The starting design is a 66-residue helical minibinder set against the probable nicotinate-nucleotide adenylyltransferase of Staphylococcus aureus. All structures and outcomes described here are computational predictions, and none has been tested in the laboratory.

Target sequence: MKKIVLYGGQFNPIHTAHMIVASEVFHELQPDEFYFLPSFMSPLKKHNNFIDVQHRLTMIQMIIDELGFGDICDDEIKRGGQSYTYDTIKAFKEQHKDSELYFVIGTDQYNQLEKWYQIEYLKEMVTFVVVNRDKNSQNVENAMIAIQIPRVDISSTMIRQRVSEGKSIQVLVPKSVENYIKGEGLYEH

Starting binder sequence: NRYYKQLMSQLESLFERYGDELGVSSFKDFVDAFKRFVEENGEDYAYGFENDDDIDDFLYFIKQRQ

The two are predicted to dock like this:
């Protein structure tokens, strides 16, 4: 059976902490395929952090090129509205019959998991991979996988704020992404 | 209203985990902070938190008010 990992996020921008998660999960599980699953971001709302979706996709591809693995699943973007994980996974499973699906979540998501839309059906379609960056071990359900990763307190919000203030984002993103953000003038206001 | 129900449950979980660290003493104040967050950052966040990037955005918003 083919093993497929799905890693969801806003990725606005994708950054070093996302790379660490992707790399740690990829090398631990040795999947046949790894998908970044960017969420839809509404262009109808005025806010300082909106960028054209093609910029987010370009930066994810730069990360894929540096990692040497991965692909983009743009199903949520094509759907054009807010997606529950259940809806996305159901559609994905139908396109990937005879595959084992693994869905990556953090500990905050794990602690809320029982509140997710259609969670019992979702648990039948995927194995959750819980990534923990805290010092304390995470106890997870027997059917789930726990992976401990290095603690790194980087967020897309921190990066966007630094750019707007003219501060360095060196190493917070890979060099290619840093050059792209600067060259396209992203997040400057 | 299933969006609202899921969102409120998620906010309760985040408050239990981060409320003391962030200096937010009541769940009502935490929900009020979230409402301001949505007003400033858009309704995309009002559908709930199913990825860490959205959670990080909200928690950072609260931290900036300290």
């Amino acid at each position: 059976m083919k093993k497929i990992v799905l890693y969801g996020g806003q990725f606005n921008p994708i950054h070093t902490a996302h790379m660490i998660v992707a790399s740690e999960v990829f090398h631990e599980l040795q999947p046949d395929e790894f998908y970044f699953l960017p969420s839809f971001m509404s262009p109808l709302k005025k806010h300082n952090n909106f960028i054209d979706v093609q910029h987010r996709l370009t930066m994810i591809q730069m990360i894929i090129d540096e990692l040497g693995f991965g692909d983009i699943c743009d199903d949520e973007i094509k759907r054009g509205g807010q997606s529950y994980t259940y809806d996305t996974i159901k559609a994905f499973k139908e396109q990937h019959k005879d595959s084992e699906l693994y869905f990556v979540i953090g500990t905050d998501q794990y602690n809320q998991l029982e509140k997710w839309y259609q969670i019992e059906y979702l648990k039948e379609m995927v194995t959750f991979v819980v990534v923990n960056r805290d010092k304390n071990s995470q106890n997870v359900e027997n059917a789930m996988i726990a992976i401990q990763i290095p603690r790194v307190d980087i967020s897309s919000t921190m990066i966007r704020q630094r750019v707007s203030e003219g501060k360095s984002i060196q190493v917070l993103v890979p060099k290619s992404v840093e050059n792209y953000i600067k060259g396209e003038g992203l997040y400057e206001h | 209203n299933r969006y609202y129900k899921q969102l409120m449950s998620q906010l309760e979980s985040l408050f239990e985990r981060y409320g003391d660290e962030l200096g937010v003493s009541s769940f009502k104040d935490f929900v009020d902070a979230f409402k301001r967050f949505v007003e400033e950052n858009g309704e995309d966040y009002a559908y709930g938190f199913e990825n860490d990037d959205d959670i990080d955005d909200f928690l950072y918003f609260i931290k900036q008010r300290q």

The binder's N-terminus and first helix lie along target residues Y84, D108, Q112, K115 and Y117. The loop carrying binder D44, Y47, E50 and N51 runs past target M41, S42, Q82, T85 and G9. From the third helix, D53, D54 and D57 make polar contacts with target Q10, F11, H18, T157 and R160, while binder Y60 rests against target T157 and M158. Each design below makes swaps in the binder and is compared with the parent sequence, meaning the best design up to that point.

The first design carries E50K, and the modelled interface improves. The original loop glutamate lies against target Y84 and W116 and hydrogen-bonds to T85. In a shifted pose, the lysine lies against target G8 and G9, bonds to the backbone of S83 and forms a salt bridge with E76, while its backbone keeps a bond to target Q109. A long, positive side chain probably suits this site because it can reach an acidic partner that glutamate would repel. E50K joins the parent sequence.

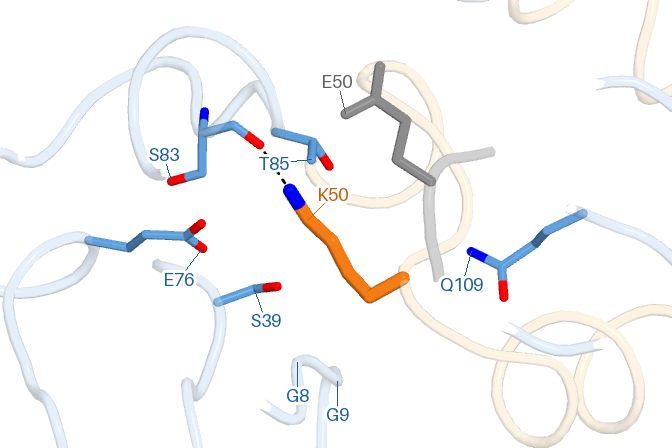
E50K is shown with the old side chain in gray, the new one in orange and target residues, including G8, G9, E76, S83 and T85, in blue. Only one of the repeated predictions is pictured each time, with dashes for its possible hydrogen bonds; the description keeps to bonds found in a majority of the models.

In the same loop, D44S/Y47R is predicted to be neutral. The aspartate only grazes the target in the parent, whereas serine hydrogen-bonds to target S42 and Q82. Arginine keeps the tyrosine's contact with target Q82 but loses Y84. The pose shifts, and binder R2 and Y3 let go of target Y117. Gains and losses appear to cancel, and the parent sequence is unchanged.

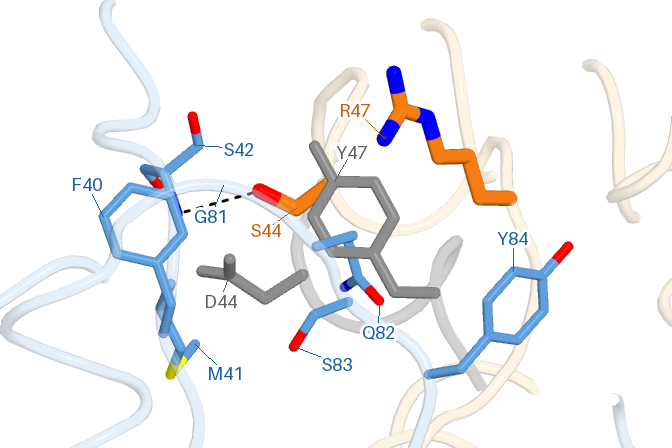
D44S/Y47R is shown near target M41, S42, Q82 and Y84.

With Q6K/L14M in the first helix, the design is expected to be a much weaker binder. Binder Q6 sits against target W116 and hydrogen-bonds to the backbone of Y117, but lysine merely brushes W116. Methionine at 14 gives up the leucine's contact with target D108 and finds no lasting replacement. Both positions lose something, so the damage cannot be assigned to either, and neither swap is kept.

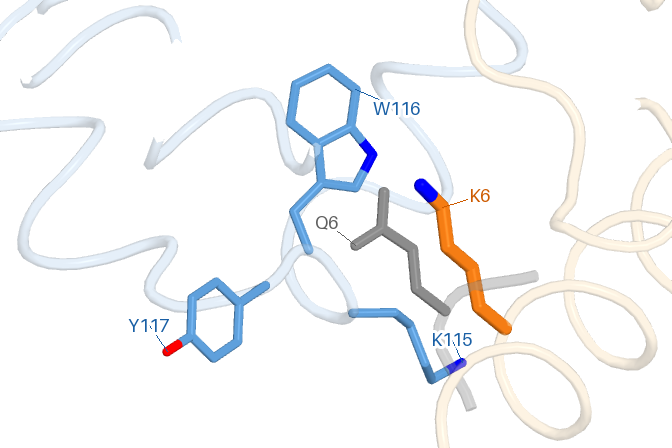
Q6K is shown beside target K115, W116 and Y117.

The single swap Q6E is predicted to be deleterious. Glutamate has nearly the shape of glutamine and still bonds to the backbone of target Y117, but the packing against W116 goes. Further along the helix, binder S9 and Q10 lose hydrogen bonds to target Q112 and D108. One plausible cause is that a charged carboxylate costs more to withdraw from water than a neutral amide does. The parent retains Q6.

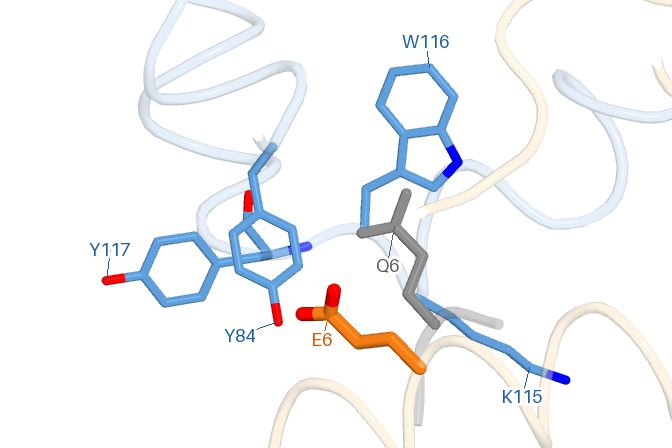
Q6E is shown with target Y84, K115, W116 and Y117.

The design carrying S9G/R17N, also in the first helix, is expected to be a stronger binder. Locally, both swaps remove contacts. Glycine loses the serine's hydrogen bond to target Q112, and asparagine loses the arginine's salt bridges to target D108 and D134. The pose shifts, however, and the backbones of binder R2 and R3's neighbouring segment settle against target Y84, with R2 and Y3 each gaining a hydrogen bond to it. The local contacts do not explain the improvement, which may come from this reseating. Both swaps join E50K in the parent sequence.

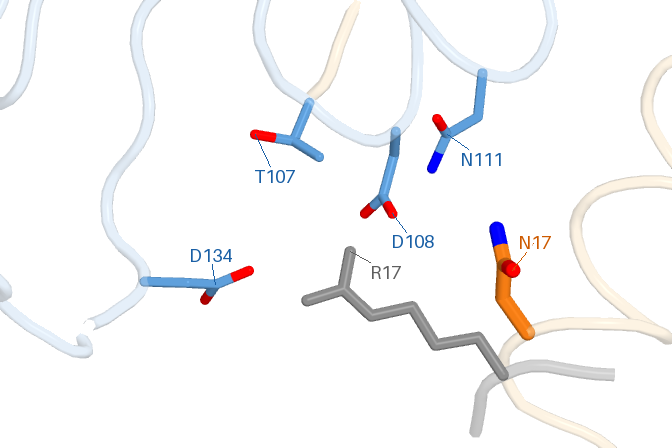
R17N is shown near target T107, D108, N111 and D134.

When Q6E/Q10M is made in this new parent, the modelled interface deteriorates sharply. Glutamate keeps its contacts with target W116 and Y117 but leaves Y84, and binder R2 also loses its backbone bond to that tyrosine. Methionine at binder position 10 lies against target D108 and Q112, without the earlier backbone bond to Q112. These changes look modest for so large a decline, and this design alone cannot separate the swaps. Both are discarded.

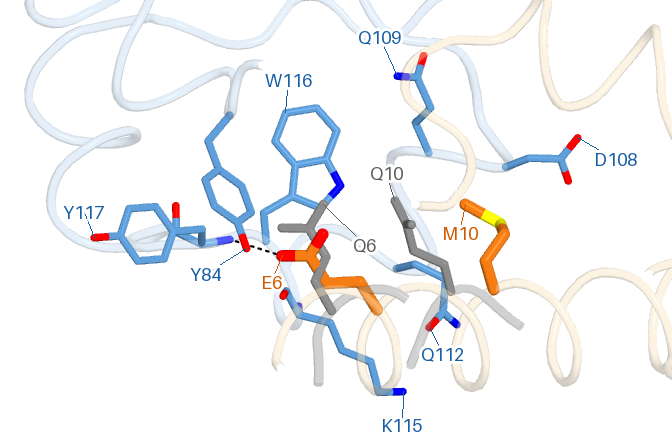
Q6E/Q10M is shown among target Y84, D108, Q112, W116 and Y117.

Y47F/D57P is predicted to be strongly deleterious. In the parent, the loop residue Y47 touches target Q82, while D57 of the third helix hydrogen-bonds to target Q10 and T157 and pairs with R160. The variant cannot be placed reliably on the target, so its contacts are unknown. Proline is the likelier culprit, since it removes the carboxylate and tends to break helices, but its effect is not isolated. The parent stands.

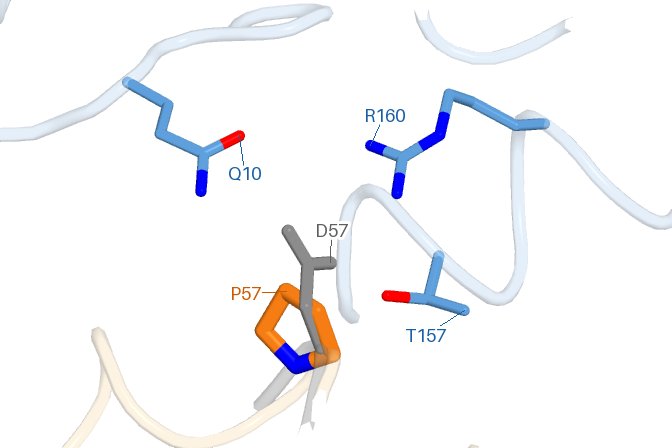
D57P is overlaid on the parent's pose beside target Q10, T157 and R160.

R2P/N41E gives what is expected to be a weaker binder. Near the N-terminus, proline still touches target Y84 but lacks the backbone hydrogen bond that R2 makes to it. In the second helix, glutamate preserves the asparagine's bond to target N49 and adds a salt bridge to R160. Meanwhile binder Q6, D44 and D52 lose packing against target Y84, Q82 and Q109, respectively. A new salt bridge does not guarantee a better interface overall, and the pair is dropped.

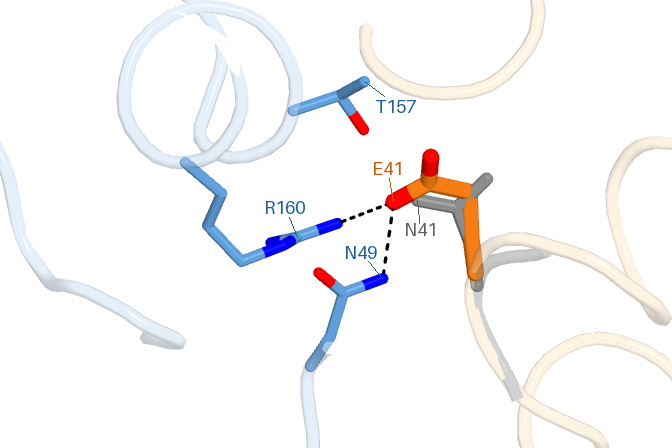
N41E is shown near target N49, T157 and R160, with the parent overlaid on the new pose.

With Q6F, the modelled interface deteriorates. The phenyl ring lies against target Y84, K115, W116 and Y117, an apparently good match for an aromatic patch. It cannot, however, reproduce the glutamine's hydrogen bond to the Y117 backbone. Broader packing seems not to repay the loss of that polar contact, so Q6 stays.

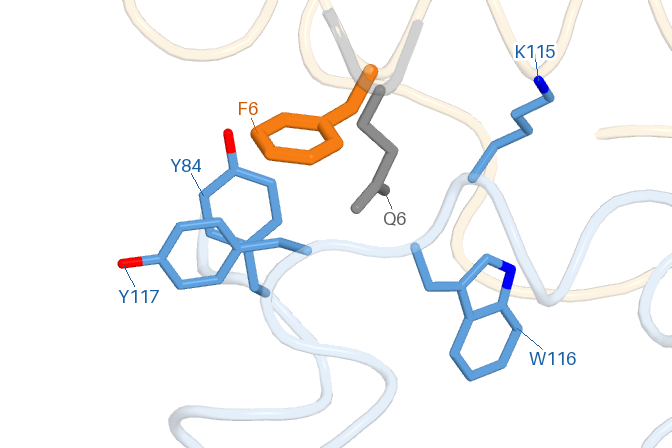
Q6F is shown among target Y84, K115, W116 and Y117.

The pair F49I/D54G is predicted to be deleterious. The loop phenylalanine only skims target Q112, and isoleucine makes no persistent contact. In the third helix, glycine removes the hydrogen bond from D54 to target Q10, and binder D57 loses its bond to the same residue. New contacts between binder Y60 and target Q161 do not make up the difference. The thinner network around target Q10 may be responsible, although either swap could also disturb the binder's own fold. Neither is carried forward.

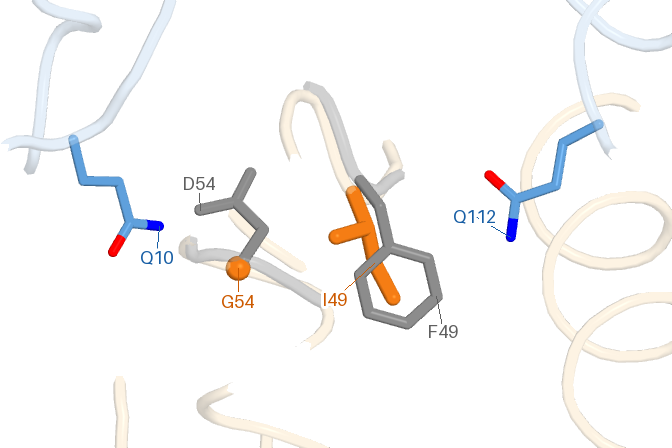
F49I/D54G is shown with target Q10 and Q112.

Q6E alone, now in the parent containing S9G/R17N, is expected to make a far weaker binder. No dependable pose emerges, so nothing can be said about what replaces the glutamine's contacts with target Y84, W116 and Y117. The result does show that Q6E can cause a large predicted decline in this parent without Q10M. The swap is rejected.

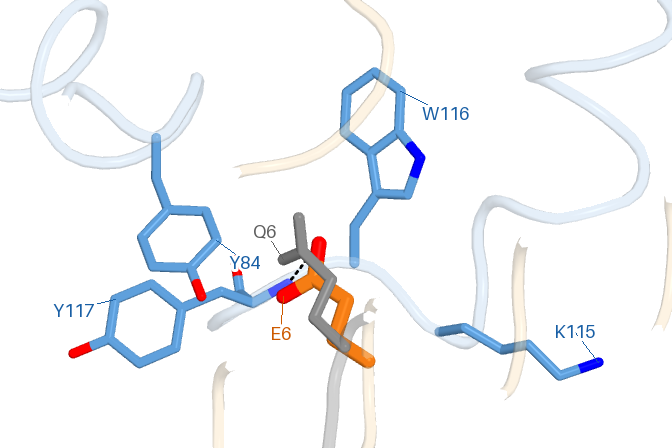
Q6E is shown beside target Y84, K115, W116 and Y117.

The modelled interface deteriorates with the loop swaps D44A/Y45N. Alanine touches target Q10 and M41 but loses the aspartate's hydrogen bonds to target S42 and Q82. Asparagine, shorter than tyrosine, fails to maintain the bond from position 45 to target Q10. The binder also shifts, and its N-terminal backbone releases target Y84. The lost polar contacts may help hold the parent's pose, and both original residues are retained.

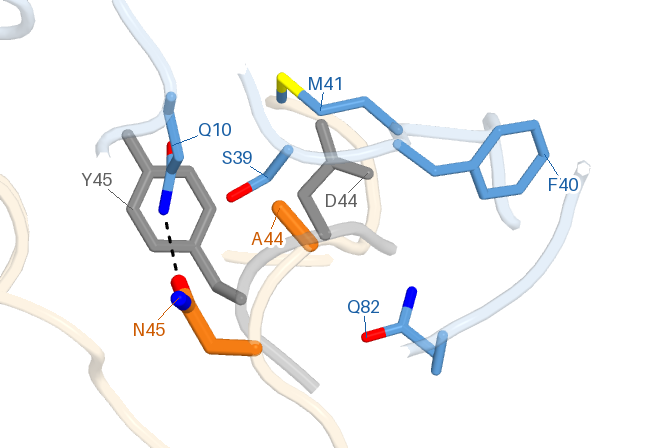
D44A/Y45N is shown near target Q10, M41 and Q82, with the parent overlaid on the new pose.

E43I/Q64K is predicted to be beneficial. Neither original residue has a stable contact with the target. The new loop isoleucine rests against target M41, a natural hydrophobic partner, while the lysine in the third helix only just reaches target Q161. On either side of I43, binder G42 and D44 form backbone-to-backbone hydrogen bonds with target L44 and S42, respectively, although binder R2 and Y3 lose contacts with target Y84. The closer fit of the loop suggests a role for isoleucine, but neither swap is tested alone. Both enter the parent sequence.

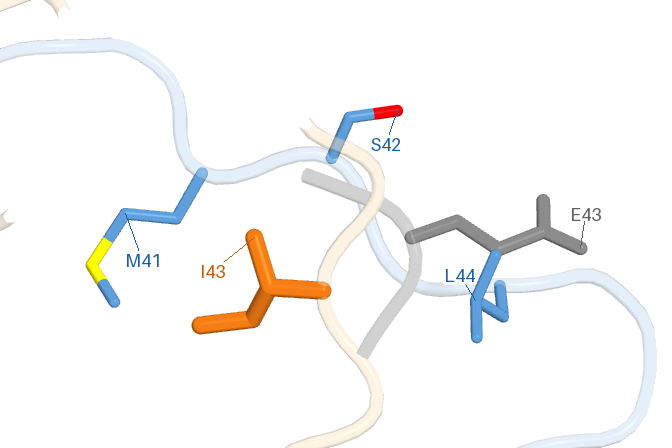
E43I is shown beside target M41, S42 and L44, with the earlier binder overlaid on the new pose.

Built on this parent, the Q6E/S13V design is expected to be a much weaker binder. Before the swaps, Q6 holds its place against target Y84, W116 and Y117, and S13, two helical turns along, touches target Q112. Afterwards the placement is too uncertain for contacts to be read. The outcome agrees with the other Q6E designs and leaves the effect of valine unresolved. The pair is set aside.

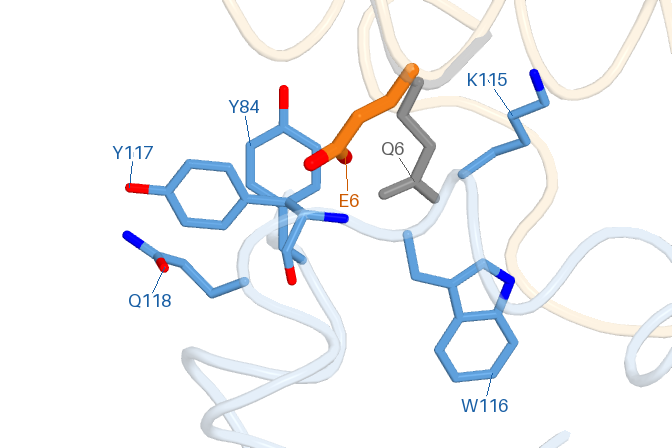
Q6E is overlaid on the parent's pose near target Y84, W116, Y117 and Q118.

For Q6E/N41E, the modelled interface deteriorates severely. E6 hydrogen-bonds to target Y84 and gives up the glutamine's contacts with W116 and Y117. Position 41, previously in slight contact with target H47, gains a hydrogen bond to target T157 and a salt bridge to R160. Elsewhere, binder D44 and A46 lose their bonds to target Q82, and binder Q10 loses its bond to target Q112. The new pairings seem to come at the expense of more useful ones, and the parent is kept.

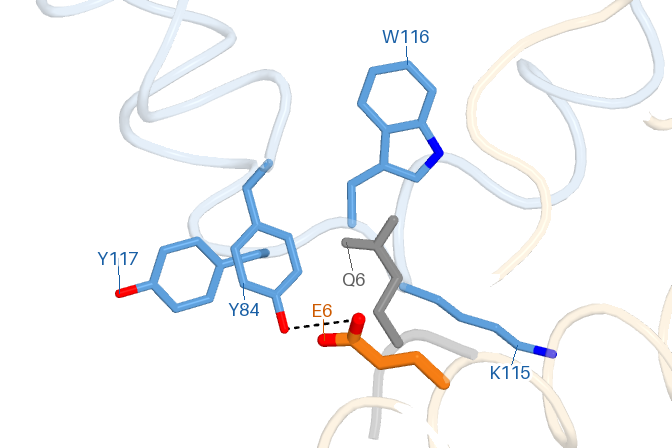
Q6E is shown among target Y84, K115, W116 and Y117.

The loop swap A46E is predicted to be deleterious. Alanine and glutamate both bond to target Q82 through their backbone, so the added charge gains no partner. The only contact lost is the distant one between binder S13 and target Q112, which does little to explain the result. A46 remains.

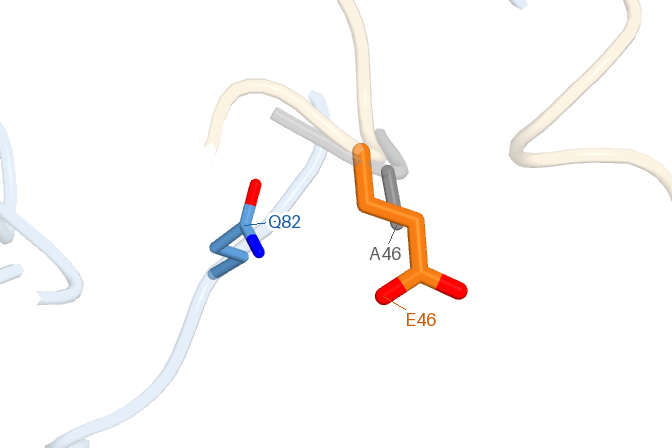
A46E is shown beside target Q82.

Q6E/Q10M, made in the parent containing E43I/Q64K, is expected to give a far weaker binder. Glutamate loses the bond to the backbone of target Y117 and makes only glancing contacts. Methionine lies against target Q112 and W116 and bonds to Q112 only through its backbone. The binder's loop loses hydrogen bonds to target Q82, and binder D52 comes close to the like-charged target D108. The disturbance thus appears to spread well beyond the first helix, and neither swap is adopted.

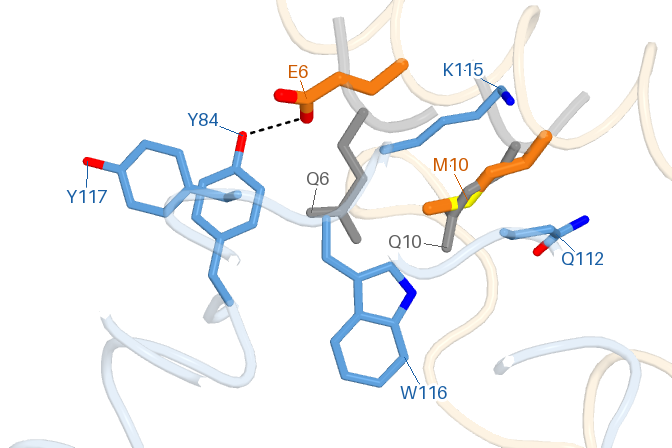
Q6E/Q10M is shown with target Y84, Q112, K115, W116 and Y117.

The best design overall is S9G/R17N/E43I/E50K/Q64K. It is expected to be a much stronger binder than the starting design, and its interface is predicted with confidence.

Final binder sequence: NRYYKQLMGQLESLFENYGDELGVSSFKDFVDAFKRFVEENGIDYAYGFKNDDDIDDFLYFIKKRQ

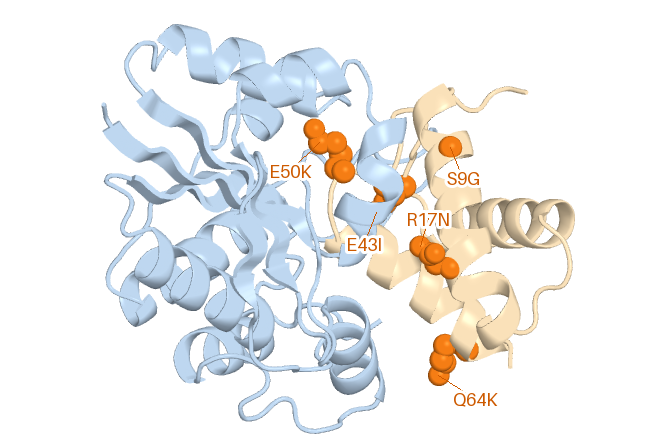
The final complex is shown with the target in pale blue, the binder in pale orange and the side chains that differ from the start as orange spheres.

Against this target, the predictions favor glutamine at binder position 6, where a neutral amide can lie against target Y84 and W116 while bonding to the backbone of Y117. Along the same helix, binder Q10 and S13 meet target Q112, and binder Y18 meets target D108. In the loop, the favored design has a long, positive side chain at 50 for target E76 and a hydrophobic one at 43 for target M41, although the latter is tested only together with K64. The loop's backbone at 42, 44, 46 and 47 bonds to target L44, S42 and Q82, and a small polar side chain appears suitable at binder position 44. In the third helix, aspartates at 52, 53, 54 and 57 engage target G106, Q10, F11, H18, T157 and R160, and the binder's aromatic Y60 covers target T157 and M158.

The predictions argue against a charge or a phenyl ring at binder position 6 and against glutamate at 46. With less certainty, because the swaps come in pairs, they also disfavor glycine at 54, proline at 57, glutamate at 41 and removal of the hydrogen bonds made by 44 and 45 together. The favored designs preserve the bond from binder Q6 and the acidic network of the third helix while fitting the loop more closely to the target.